Interviewer: The site's most distinctive residue is a proline, rigid and nonpolar, at the start of a proline-rich stretch of loop. It belongs to Protein C10 from Xenopus tropicalis, and the binder is an antibody Fv, numbered sequentially along each chain.

Target: MSSLQRSAPASQNVSLPLEQVKEALGEVLNALQSPTGSARLEEARENSGNDLGKVLQLLLPAAVQIQQEVLQNYGFSPDGEGVLRFARLVKSYESQDPEIAAMSSKLKSFFLPPLPLPPHAGLSAPSS

Starting design: VH: QVQLVQSGAEVKKPGASVKVSCKASGYSFIEYPINWMRQAPGQGLEWMGWIYPLILDTKYADKFQGRVTFTLDTSISTAYMELSRLRSDDTAVYYCARYYYSGDIYFLYWGQGTLVTVSS VL: DVVMTQSPLSLPVTLGQPASISCRSSQSFLDLGGYAVLHWYLQKPGQSPQLLIYKISNRFSGVPDRFSGSGSGTDFTLKISRVEAEDVGVYYCMQDNFRTITFGQGTKLEIK

Predicted structure:
């Protein structure tokens, strides 16, 4: 857990070095997967069922809120602009660091419905 | 009051590029993907792809990969679609759309369309 | 990628008679993660496409109850119990799984 570094949230042009971006990304993923975070998401998922409209209304906002709660510790505003600025920063490092790219891909999966498996992937990796 | 207002009609020569704008109002711009579609005269609807501001990611339909680019200007809540190396068969009405939902209601809300004519 | 196939592509109908349009998906919506939805649009002559049915079977505001949608898995159907002159146009099914959008080819409904 990184220490709190700023007395107030930075309002604009947050810039973090690669290692701090990686740390923040890891902490966001940890929060989403923590007992508390996963319980929040599971409740939202349960209330959403298989209805994409309810996913957009319940599940996505829950995931966004968890992300925002973590990102405030890194100086990002507690709103959609903060999330977007973080996304831009992560994207700027993706080509430089495969671990950031993998973590970014995993994070994005919380904001998109799961992709179904390929039609013939039920038992093992696709043979085709 | 959700509205998507697109830029006006354009006439282009083959080989040029066109950039169509889509300004959103009446809701948060960054939380929902903006989809792009087109329809050539007398033809069916085609999906071109989307840009998802929240995760800053794009997906392009295979047919348009390498020729289309989606961008954003979040300061004015505007999405852009740029199509390069235009051909006469790119003549079409181009649409942006984004999700609308309330309770159990869910569908795409469409902009008014932008006619792009490509002629030699 | 998901392919949506409509049939028929041309549908001449006598006024007052029923009409039925089929839309078939190359992949089961059950296999698309359960989130995939199907919508129906009507494009009247000279107009932009307008939403008719959302989420398989729900009529959009102002759509007459002679229109109904049904289906699951790979097979979806739009029915018109009694065709009226104002129903002329091209009908499109549209699949949306929040990752990709796919349209059927369109069905042109005409009055014989």
């Amino acid at each position: 857990m990184s220490s709190l570094q700023r007395s107030a949230p930075a309002s604009q042009n947050v810039s973090l070095p690669l290692e701090q971006v990686k740390e923040a990304l890891g902490e966001v993923l940890n929060a989403l997967q923590s007992p508390t975070g996963s319980a929040r998401l599971e409740e939202a998922r349960e209330n959403s069922g298989n209805d994409l409209g309810k996913v957009l209304q319940l599940l996505l906002p829950a995931a966004v809120q968890i992300q925002q709660e973590v990102l405030q510790n890194y100086g990002f505003s507690p709103d959609g602009e903060g999330v977007l600025r973080f996304a831009r920063l992560v994207k700027s490092y993706e080509s430089q660091d495969p671990e950031i790219a993998a973590m970014s891909s995993k994070l994005k999966s919380f904001f998109l419905p799961p992709l179904p498996l390929p039609p013939h992937a039920g038992l093992s990796a696709p043979s085709s | 009051q959700v509205q998507l207002v697109q830029s006006g009609a354009e006439v282009k020569k083959p080989g040029a590029s066109v950039k169509v704008s889509c300004k959103a109002s009446g809701y948060s711009f960054i939380e929902y993907p903006i989809n792009w579609m087109r329809q050539a005269p007398g033809q069916g609807l085609e999906w071109m792809g989307w840009i998802y501001p929240l995760i800053l990611d794009t997906k392009y339909a295979d047919k348009f990969q390498g020729r289309v680019t989606f961008t954003l200007d979040t300061s004015i809540s505007t999405a852009y679609m740029e199509l390069s190396r235009l051909r006469s068969d790119d003549t079409a009405v181009y649409y942006c759309a984004r999700y609308y939902y309330s309770g159990d209601i869910y569908f795409l809300y469409w902009g008014q369309g932008t006619l792009v004519t490509v002629s030699s | 990628d998901v392919v949506m196939t409509q049939s028929p592509l041309s549908l001449p109908v006598t006024l007052g008679q029923p009409a039925s349009i089929s839309c078939r998906s190359s992949q089961s919506f059950l296999d698309l993660g359960g989130y995939a939805v199907l919508h129906w649009y009507l494009q009247k002559p000279g107009q932009s496409p307008q939403l008719l049915i959302y989420k398989i079977s729900n009529r959009f505001s102002g759509v007459p109850d002679r229109f109904s949608g049904s289906g699951s898995g790979t097979d979806f159907t739009l029915k018109i119990s009694r065709v009226e002159a104002e129903d002329v146009g091209v009908y499109y099914c549209m699949q949306d799984n929040f990752r990709t959008i796919t349209f059927g080819q369109g069905t042109k409904l005409e009055i014989k």

Designer: All structures and binding effects here are computational predictions, with no experimental measurement behind them.

Interviewer: Each step edits the template, meaning the best design so far. Categorise heavy-chain D104->G + light-chain R99->Y: affinity-enhancing, affinity-reducing or affinity-neutral.

Designer: Predicted affinity-enhancing, so both enter the template. Heavy-chain D104 forms a salt bridge with target K54 but lies near the equally negative target D51. Glycine drops the charge and hydrogen-bonds to D51 through its backbone. Light-chain Y99 keeps arginine's hydrogen bond to the target P113 backbone and its contact with L115, while trading L112 for P113. Either edit could be responsible.

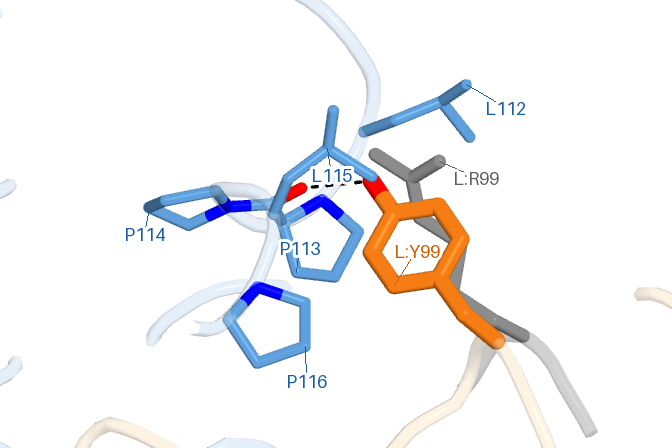
Light-chain R99->Y, old side chain gray and new orange, with target L112 to P116 in blue. Each close-up shows one of several predicted models, with close polar atoms joined by dashes; the text follows the consensus of the predictions, so the two can differ.

Interviewer: Does light-chain Q27->L + Y35->V compromise recognition of the target?

Designer: No, predicted recognition is about the same, and the template stays. Light-chain position 27 makes no lasting contact either way. Valine gives up tyrosine's contacts with target N50, D51, L52, V55 and P114, but the binder resettles, and light-chain D31 and L32 reach target L52 and N50, perhaps compensating.

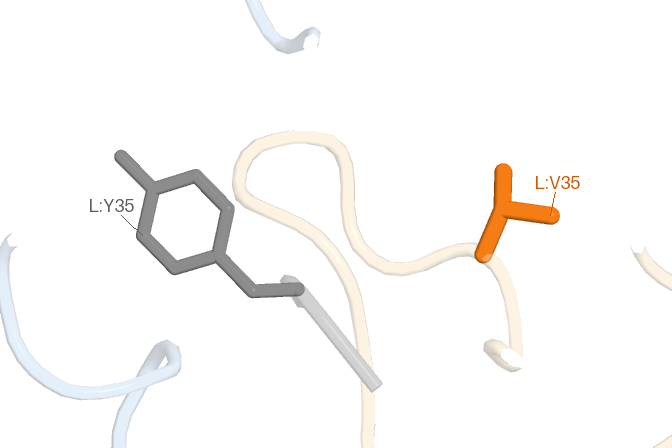
Light-chain Y35->V, with the old binder laid onto the new pose.

Interviewer: Is heavy-chain G103->D predicted to improve on the template?

Designer: Yes, slightly, and it is kept. Both residues only graze target D51, which doesn't explain the gain. It may be indirect: the heavy-chain Y101 backbone now hydrogen-bonds to target Q57.

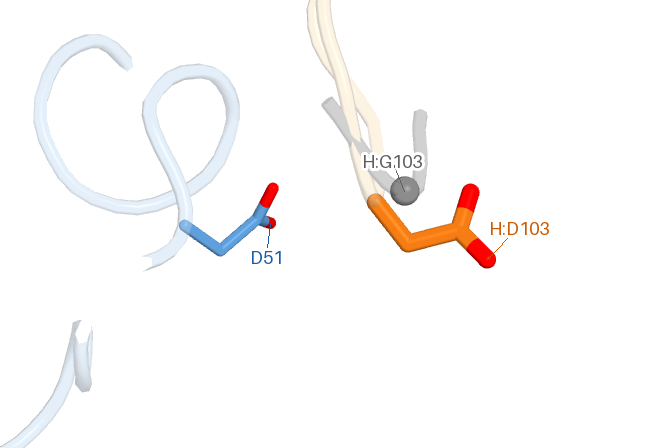
Heavy-chain G103->D beside target D51.

Interviewer: Tell me plainly whether heavy-chain L56->V helps or harms binding.

Designer: Neither, really, in the predictions, so leucine stays. The shorter valine loses target L84 but still meets A87 and R88, which apparently suffices.

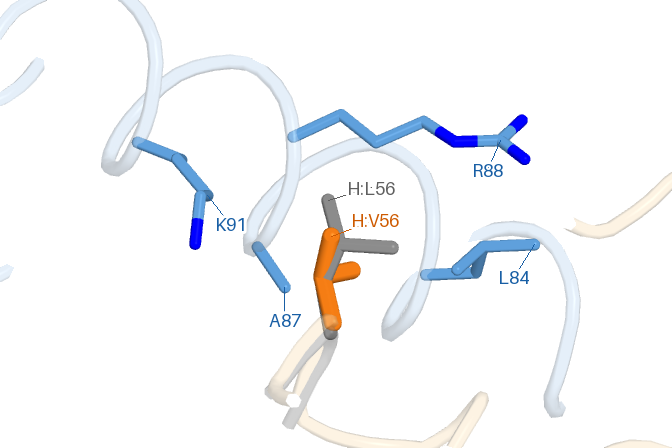
Heavy-chain L56->V with target L84, A87, R88 and K91.

Interviewer: How would you categorise heavy-chain Y100->I + D103->G?

Designer: Affinity-reducing, as computed, and not kept. Heavy-chain position 100 stays off the target, while glycine loses a faint touch with target D51. Undoing the earlier aspartate may contribute, and tyrosine may support the loop's shape, but the direct contacts explain little.

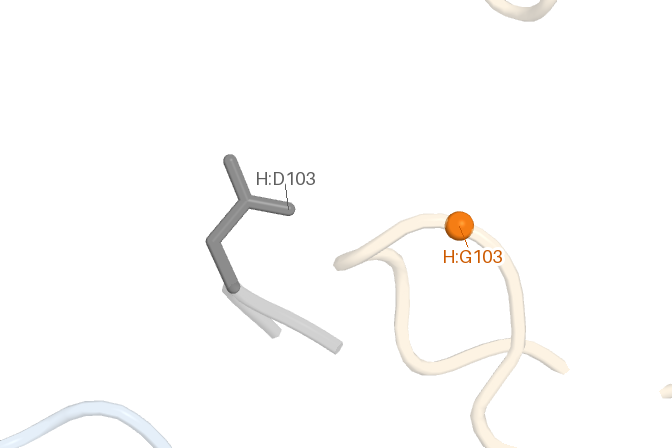
Heavy-chain D103->G, with the old binder overlaid on the new pose.

Interviewer: Does heavy-chain G104->D + F107->R compromise recognition?

Designer: Yes, modelled recognition suffers, so the template stands. Glycine's backbone hydrogen bond to target D51 disappears, and neither new residue engages the target. Heavy-chain Y101 also lets go of target L56 and Q57, suggesting that one or both new charges disturb the loop.

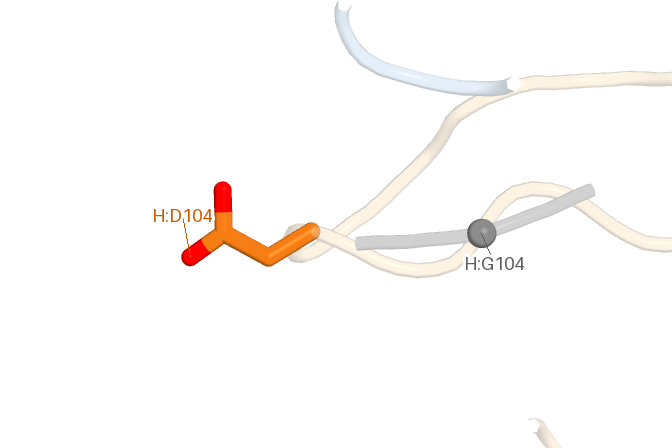
Heavy-chain G104->D, with the old binder superimposed on the new pose.

Interviewer: Is light-chain Y99->R expected to be an improvement?

Designer: No, a large step backward, and tyrosine stays. Arginine still hydrogen-bonds to the target P113 backbone and touches L112 and L115, but no longer rests against P113. This edit comes alone, so the position matters in itself. Probably a flat aromatic ring suits proline better than a flexible, charged chain does.

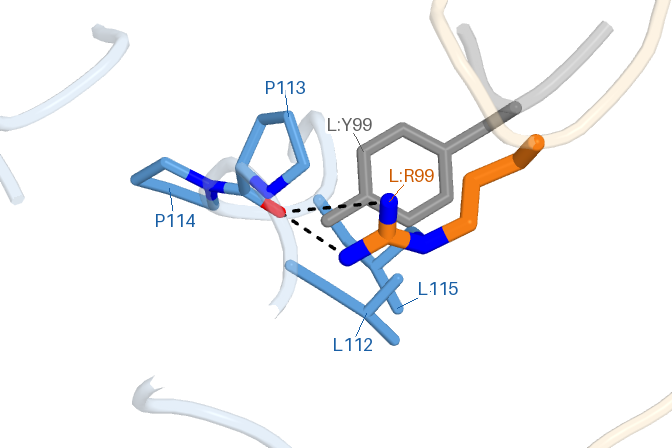
Light-chain Y99->R with target L112, P113, P114 and L115.

Interviewer: Plainly, does light-chain D31->E help or harm?

Designer: Neither, by prediction, and it is left out. The longer acid merely swaps a glancing contact with target P118 for one with L117.

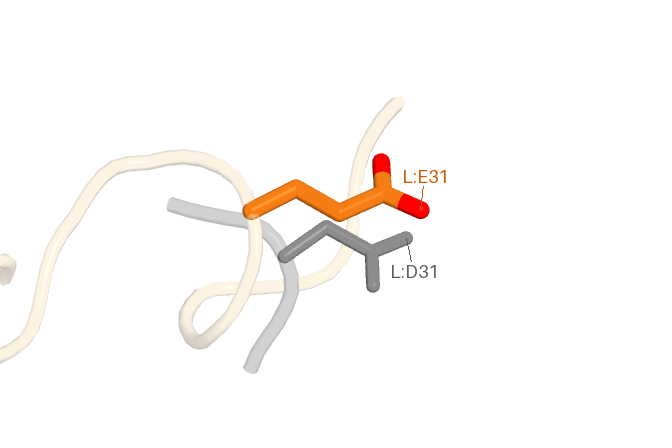
A close-up of light-chain D31->E.

Interviewer: Categorise heavy-chain P53->F + D103->N.

Designer: Predicted roughly affinity-neutral, leaving the template unchanged. Before and after, heavy-chain position 53 only brushes target L84, and position 103 only brushes target D51. Even the large ring finds nothing more to hold.

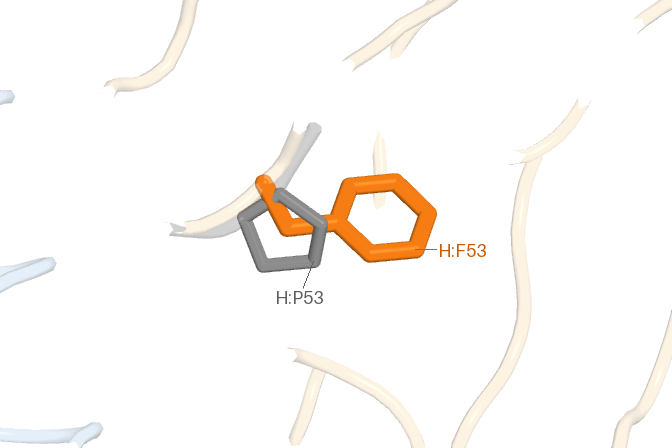
A close-up of heavy-chain P53->F.

Interviewer: Does heavy-chain Y52->W + light-chain Y99->R compromise recognition?

Designer: Yes, severely in the predictions, so neither is kept. Tryptophan retains target L112 and adds L56 and L60. Arginine leaves target P113, bonding to the P116 backbone instead. That edit alone already causes a large loss, so tryptophan's own effect is unclear.

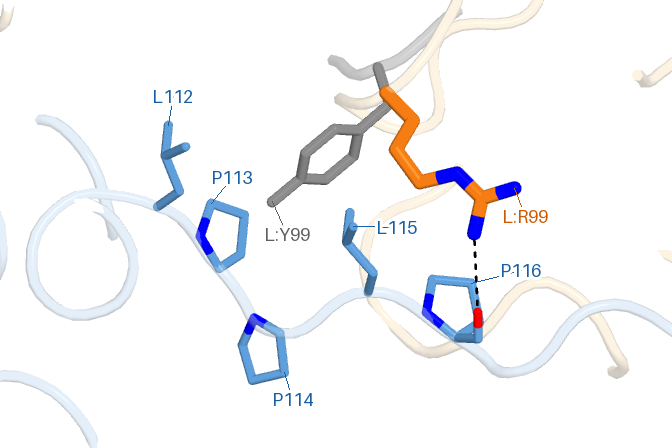
Light-chain Y99->R against target L112 to P116.

Interviewer: Is heavy-chain D57->E + light-chain Y99->Q predicted to beat the template?

Designer: No, it falls far behind and is dropped. Glutamate gains a salt bridge with target K108. Glutamine keeps target L115 but loses both the packing and the hydrogen bond at P113, and the binder changes position. The missing ring is again my suspect, though the edits aren't separated.

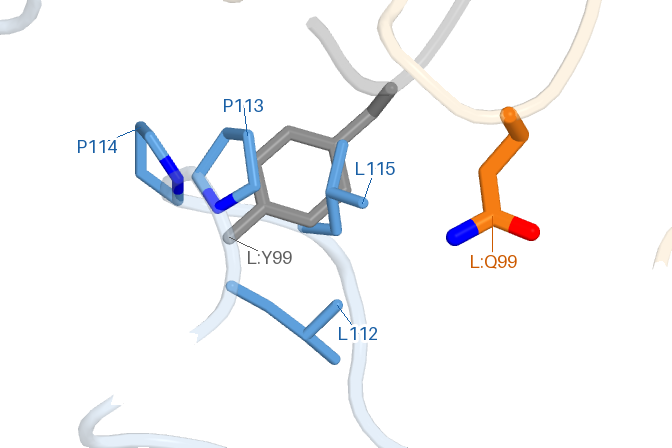
Light-chain Y99->Q with target L112 to L115.

Interviewer: Tell me whether heavy-chain Y52->M + light-chain Y99->F helps or harms.

Designer: It harms predicted binding, and the template holds. Methionine preserves contact with target L112. Phenylalanine lies along target P113 to P116 but lacks the hydrogen bond. The loss is milder than in the arginine or glutamine variants, which suggests that both ring and hydroxyl count, although methionine may share the blame.

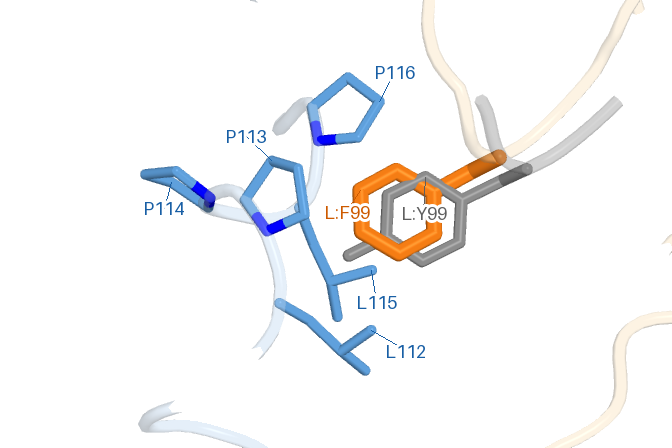
Light-chain Y99->F alongside target L112 to P116.

Interviewer: Which category fits light-chain V37->I + T100->I?

Designer: Slightly affinity-enhancing, as modelled, and both carry forward. Light-chain I37 just reaches target L52, while light-chain position 100 stays clear of the target. The binder moves: light-chain L32 meets target N50 with a backbone-to-backbone hydrogen bond, and light-chain Y35 leaves target N50, L52 and V55. The isoleucines may act by repositioning loops.

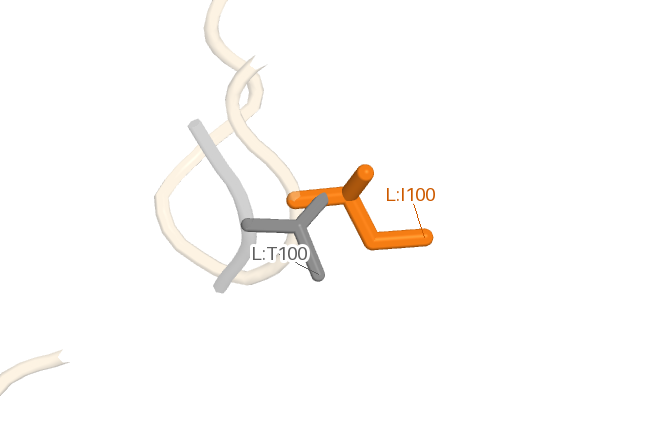
A close-up of light-chain T100->I.

Interviewer: Does heavy-chain E31->M compromise recognition?

Designer: No, predicted recognition improves, and methionine joins the template. Glutamate has no lasting contact, whereas methionine settles against target L60, P61 and V64. A flexible nonpolar chain plausibly covers this greasy helical patch, where burying a charge would be costly.

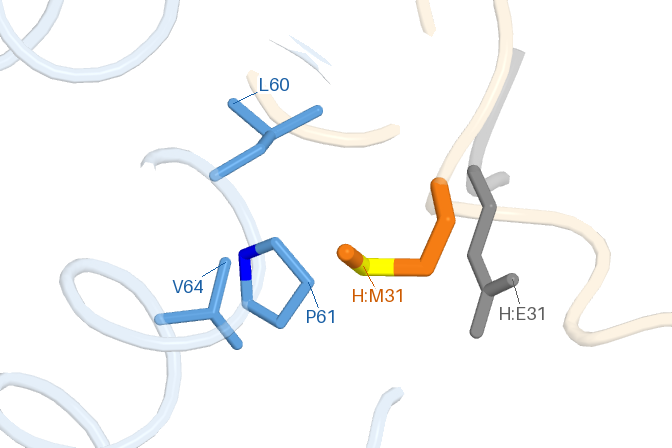
Heavy-chain E31->M with target L60, P61 and V64.

Interviewer: Is light-chain F98->I a predicted improvement?

Designer: No, a step backward, so phenylalanine stays. Its ring spans target L56, L112 and P113, bridging helix and loop. Isoleucine reaches only P113 and seems too small for the gap.

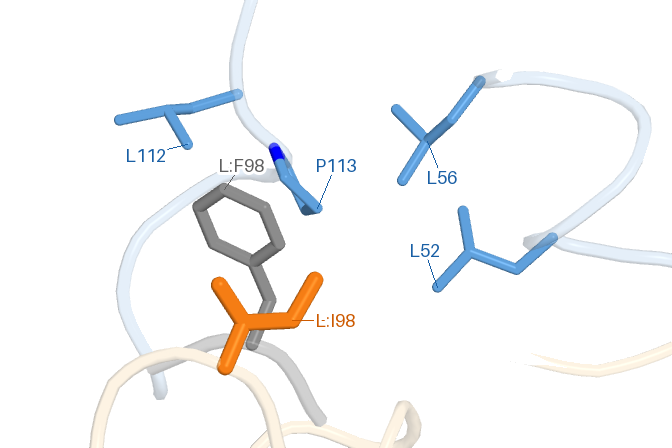
Light-chain F98->I with target L52, L56, L112 and P113.

Interviewer: Which design comes out best overall?

Designer: The one carrying heavy-chain E31->M + G103->D + D104->G and light-chain V37->I + R99->Y + T100->I. It is predicted to bind far better than the start, with a confidently modelled interface.

Final design: VH: QVQLVQSGAEVKKPGASVKVSCKASGYSFIMYPINWMRQAPGQGLEWMGWIYPLILDTKYADKFQGRVTFTLDTSISTAYMELSRLRSDDTAVYYCARYYYSDGIYFLYWGQGTLVTVSS VL: DVVMTQSPLSLPVTLGQPASISCRSSQSFLDLGGYAILHWYLQKPGQSPQLLIYKISNRFSGVPDRFSGSGSGTDFTLKISRVEAEDVGVYYCMQDNFYIITFGQGTKLEIK

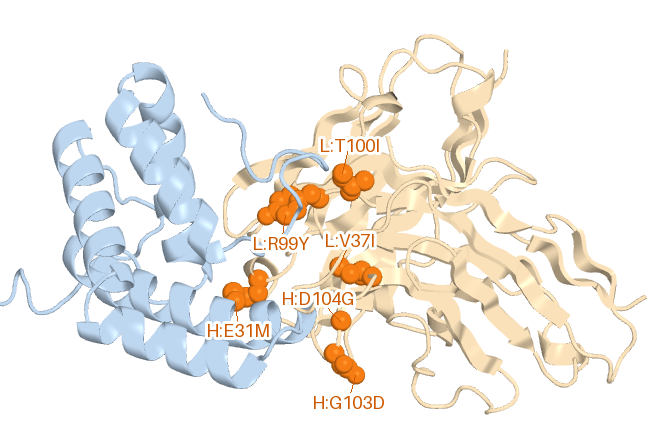
The whole final complex, target pale blue and binder pale orange, with side chains that differ from the start as orange spheres.

Interviewer: What does this target want from a binder?

Designer: The predictions favor aromatic rings against the loop around target P113: tyrosine at light-chain 99, which also hydrogen-bonds to the backbone, and phenylalanine at light-chain 98. They favor a nonpolar side chain such as methionine at heavy-chain 31, over target L60, P61 and V64, while heavy-chain 56 accepts leucine or valine.

Near target D51, they lean toward glycine at heavy-chain 104, though that edit is never isolated. Like charge is not automatically harmful there, since aspartate at heavy-chain 103 is slightly favored over glycine.

They argue against arginine, and probably glutamine, at light-chain 99, and against shrinking light-chain 98 to isoleucine. In these variants, extra packing or a new salt bridge elsewhere never makes up for losing the tyrosine that faces target P113.